# Mutating a nanobody against a Terriglobia ferredoxin

The target is a ferredoxin from Terriglobia: MSAAASRARRPTAKTGASTIHKIELDTPDGRHTIECEDSEFVWNAAARAGLRLPSICHQGRCLTCAAKLLKGEVDQAAAVSYFEADRAAGFTLLCTARPRTDLVIETHQQDAMRKHRQAEGLPAPYA

The starting binder is a nanobody (VHH): QVQLVESGGGSVQAGGSLRLSCAASGRTAILNAMAWFRQAPGKERENVAVIKISYGRTYYAESVKGRFTISRDNAKNTVYLQMNSLKPEDTAVYYCAAVLNFYGSKLEESEVDYWGQGTQVTVSS

The site combines target strands carrying D26, R31, K68, L70 and E106, loops around P28 and T107–Q109, and a helix bearing A112, K115, H116 and A119. Numbering is sequential along each chain, not by an antibody scheme, and all mutations are in the binder. Every structure and outcome here is computed, and none is measured.

## CDR2 and its neighbours at the target's strands

If R57→F were made, binding would probably be compromised. In CDR2, R57 forms a salt bridge with target D26 and a hydrogen bond to the target's T27 backbone, though it lies near the positive target R31. Phenylalanine can make neither bond, a likely cost, but the mutant has no reliable pose to inspect.

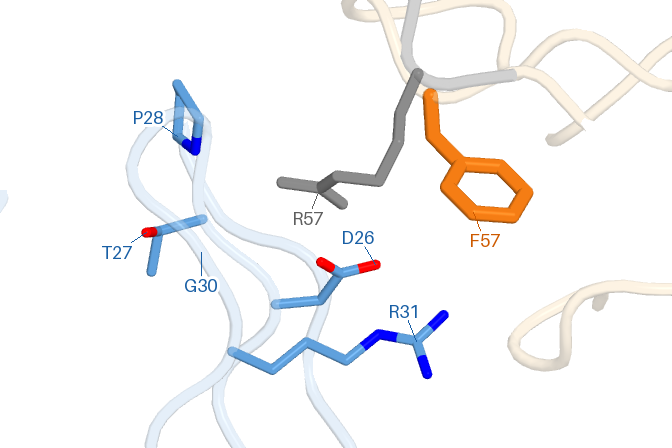
R57→F beside target D26, T27 and R31, with the old side chain gray, the new one orange and target residues blue. The close-ups each come from a single predicted structure, whose polar contacts are dashed; only those that persist from model to model count as bonds in the text.

In the N32→Q/G104→I mutant, the binder's predicted hold is far weaker. N32 in CDR1 rests against target L70 and hydrogen-bonds to target E106, while the backbone of G104 in CDR3 bonds to target R31. Both replacements need more room, but the mutant's placement is uncertain and neither can be blamed alone.

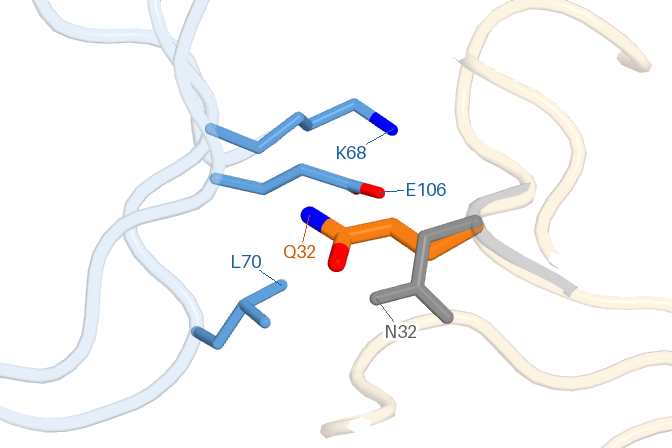
N32→Q, laid onto the earlier design's pose, near target K68, L70 and E106.

Introduced into the binder, Y55→K gives a computed affinity that is severely compromised. Y55 in CDR2 lies against target D26, T27, P28 and E106 and hydrogen-bonds to target D26 and T107. No dependable pose emerges; presumably a flexible, charged chain is a poor substitute for a broad ring.

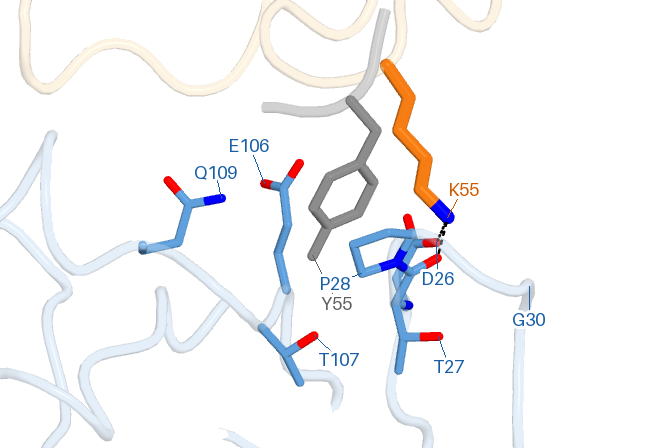
Y55→K among target D26, T27, P28, E106 and T107.

Probably, N32→R leaves the binder binding far less tightly. Arginine might seem a natural partner for target E106, but the complex cannot be placed with confidence. The space by target L70 and E106 may suit a short amide better.

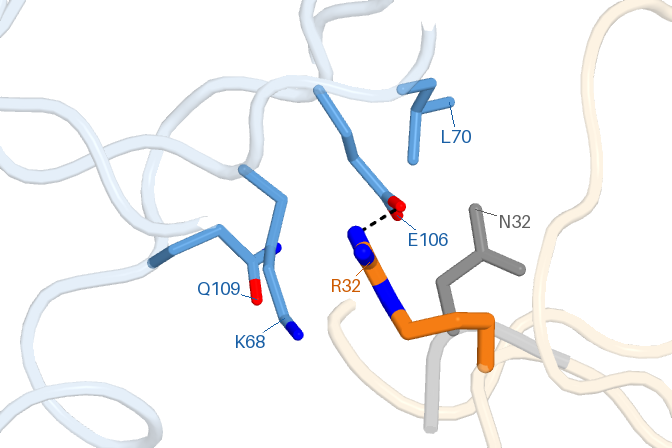
N32→R near target K68, L70 and E106.

If Y55→F/G104→R were made, binding would probably be improved. F55 gives up the tyrosine's hydrogen bonds but keeps its packing and adds target H108, while binder S54 gains packing and a hydrogen bond with target E106. R104 loses the glycine's backbone bond to target R31 and finds no lasting partner. The hydroxyl looks dispensable, though the credit cannot be divided. Both mutations enter the best design so far.

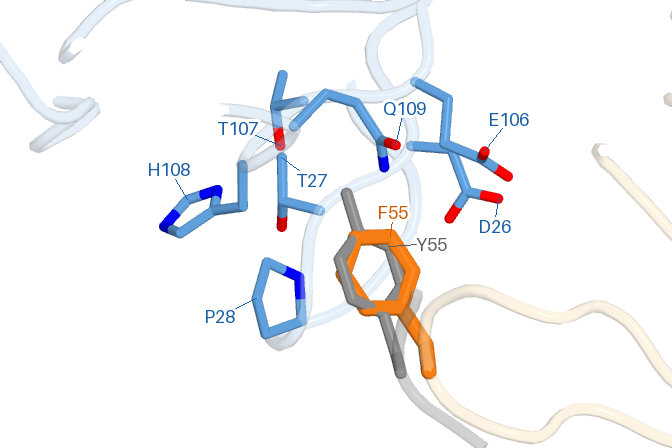
Y55→F among target D26, T27, P28, E106 and H108.

## The CDR3 rim and the charged contacts

In the L100→Q mutant, the modelled hold is stronger, and the mutation is kept. L100 in CDR3 only grazes target K68 and L70, and glutamine grazes just the latter. In CDR1, backbone bonding to target K68 passes from I30 to A29 and L31, and N32 loses its bond to target E106. A polar residue may suit this rim, but the contacts do not clearly explain the gain.

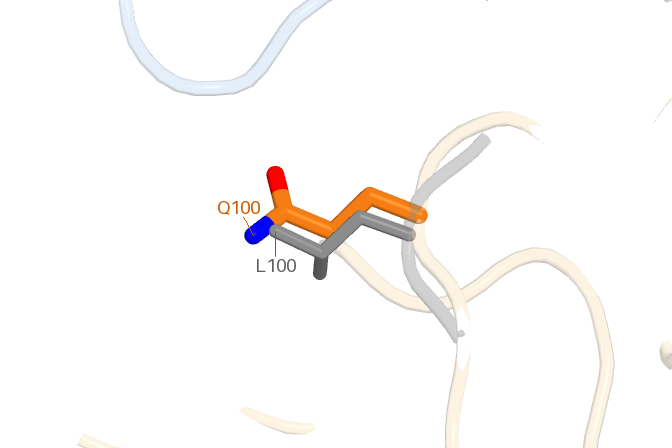
L100→Q, with no target residue close enough to be drawn.

Introduced together, R57→L/Y59→G give a predicted affinity that is compromised. CDR2 loses the links from R57 to target D26 and T27, along with the hydrogen bond from Y59 to target R31. Neither replacement keeps a steady contact, which plausibly outweighs any relief of charge repulsion.

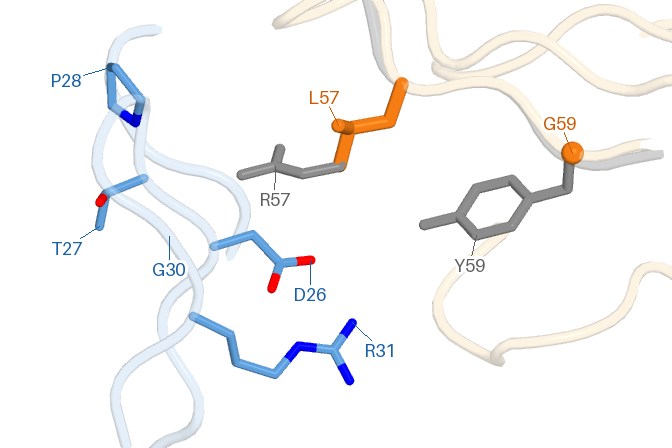
R57→L/Y59→G opposite target D26, T27 and R31.

Probably, R27→T/Y103→S leaves the nanobody binding less tightly. R27 in CDR1 loses its salt bridge to target E120. In CDR3, Y103 lies across target L70, K71 and V104, a largely aliphatic surface that serine merely brushes. Either loss could matter, and binder I30 regaining its backbone bond to target K68 does not appear to compensate.

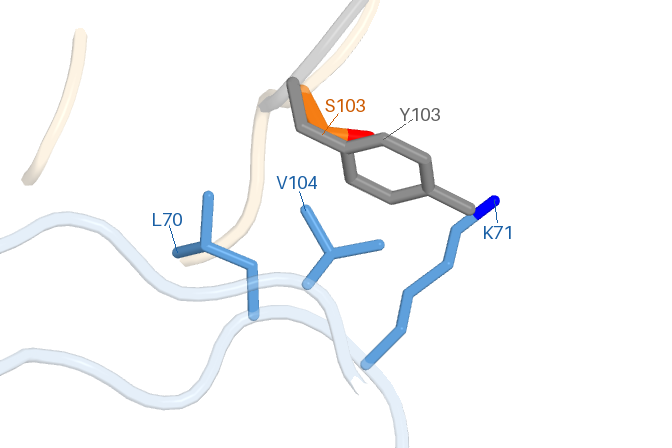
Y103→S beside target L70, K71 and V104.

If F55→D/R57→N were made, binding would probably be badly compromised. The pair removes the ring covering target D26–P28 and H108, together with the salt bridge to target D26. Aspartate would also bring negative charge to an acidic patch, although without a trustworthy pose that remains an inference.

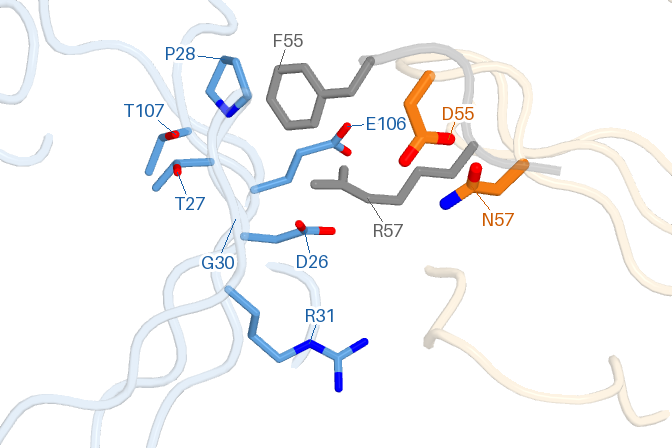
F55→D/R57→N near target D26, T27, P28 and E106.

## CDR1 and the target's helix

In the R27→I mutant, the expected hold is weaker. Isoleucine makes no persistent contact where arginine pairs with target E120. Binder Y103 gains a backbone bond to target R31, but in this design the lost charge seems to matter more.

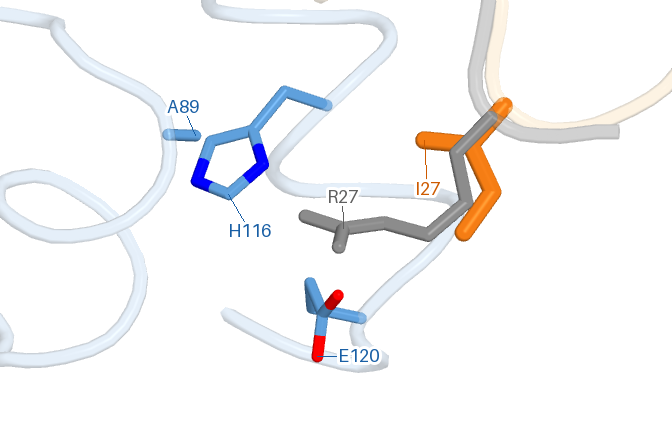
R27→I near target A89, H116 and E120.

Introduced into the binder, A29→Y/K52→N gives a computed affinity that is improved. Y29 keeps the backbone bond to target K68 and extends alanine's packing from target H116 to A112, K115 and A119 on the same helix. In CDR2, N52 trades lysine's salt bridges with target D26 and E106 for a hydrogen bond to the latter. Binder N32 gains packing on target L70 and binder Y103 a backbone bond to target R31, while binder R27 loses its salt bridge and binder S54 its packing. Both mutations are carried forward.

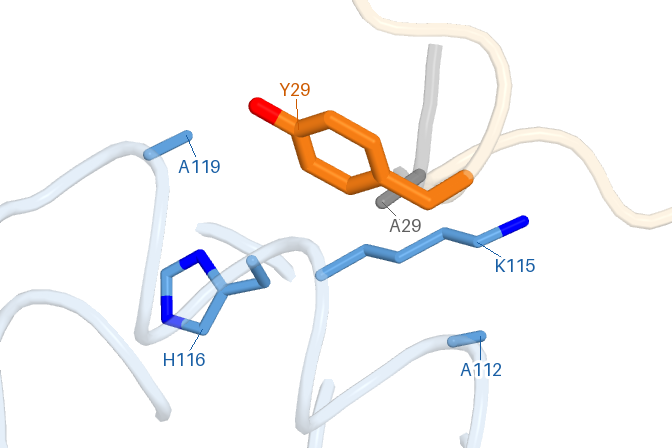
A29→Y beside target A112, K115, H116 and A119.

Probably, the reversion Y29→A leaves the binder binding about as tightly. Alanine retains the backbone bond to target K68 and touches target A112 and H116, and binder R27 recovers its bridge to target E120. This points to K52→N as the source of the preceding gain, perhaps because a short amide fits more easily than lysine. The best design so far keeps Y29.

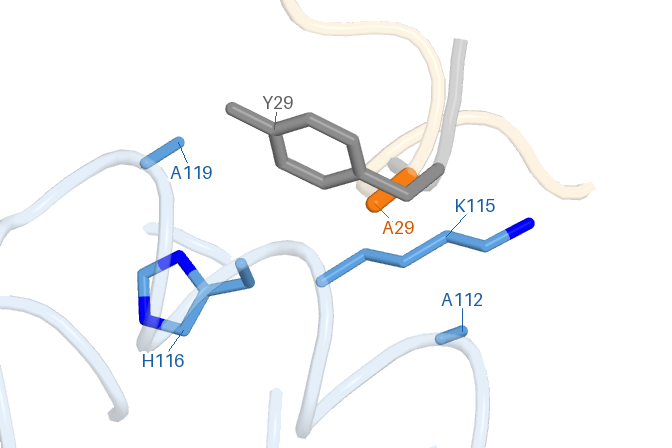
Y29→A beside target A112, K115, H116 and A119.

## Around target K68, E106 and R31

If I30→W/S54→H were made, binding would probably be severely compromised. I30 in CDR1 only skims target K68 and A89, whereas S54 in CDR2 hydrogen-bonds to target E106 and Q109. Either new ring might crowd the interface, but the pose is too uncertain to tell.

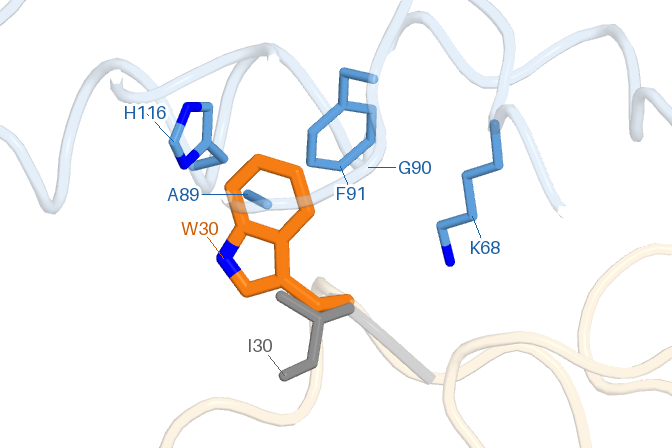
I30→W, laid onto the earlier design's pose, near target K68, A89 and F91.

In the S54→K/R57→L mutant, the predicted hold is far weaker. It replaces both the serine bonded to target E106 and Q109 and the arginine paired with target D26. No convincing pose results, suggesting that a positive charge elsewhere in CDR2 cannot stand in for these particular bonds.

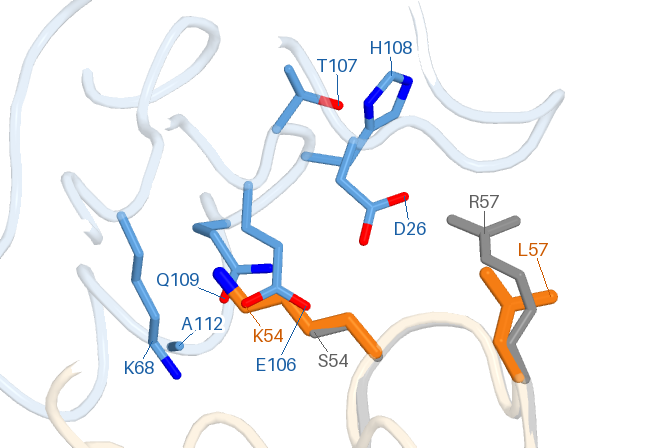
S54→K/R57→L, laid onto the earlier design's pose, near target D26, E106 and Q109.

Introduced alone, R104→I gives a modelled affinity that is greatly reduced. Arginine hardly reaches target R31, whereas isoleucine packs against it and bonds to it through the backbone. Meanwhile binder Y103 loses its own backbone bond to target R31 and its packing on target L70 and K71. The new contact seems to come at the price of unseating a more valuable neighbour.

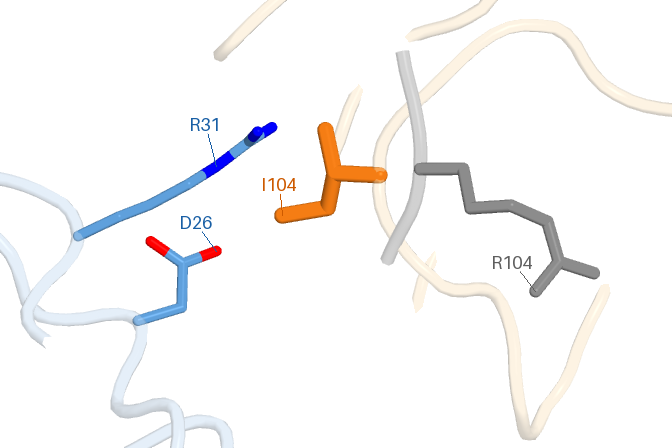
R104→I near target D26 and R31.

## The interface as a whole

The best design overall carries A29→Y/K52→N/Y55→F/L100→Q/G104→R and is predicted to bind far better than the start: QVQLVESGGGSVQAGGSLRLSCAASGRTYILNAMAWFRQAPGKERENVAVINISFGRTYYAESVKGRFTISRDNAKNTVYLQMNSLKPEDTAVYYCAAVQNFYRSKLEESEVDYWGQGTQVTVSS

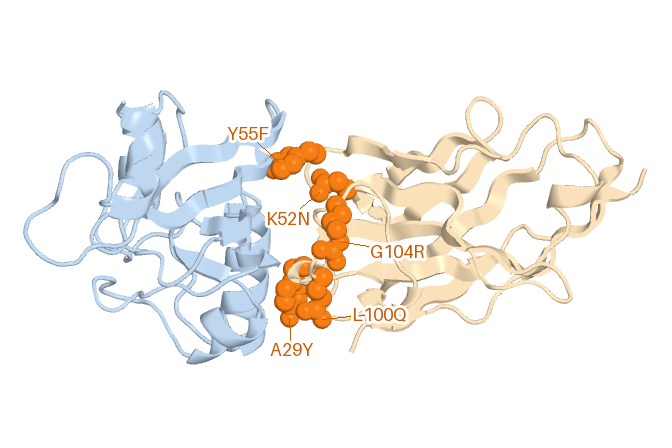
The final complex, with the target pale blue, the binder pale orange and side chains that differ from the start as orange spheres.

The predictions favor an aromatic ring at binder position 55 over target D26–P28, with arginine at 57 to meet target D26. They favor small polar binder residues, N32, N52 and S54, around target E106, and binder Y103 across target L70, K71 and V104, although 54 and 103 are mutated only in pairs. The CDR1 backbone holds target K68, and either tyrosine or alanine serves at binder position 29. In CDR3, glutamine is preferred to leucine at 100 and arginine to isoleucine at 104, though neither preferred residue makes much contact.

They argue against charged residues at binder position 55, hydrophobic replacements at 57, longer side chains at 32, and new contacts that displace binder Y103.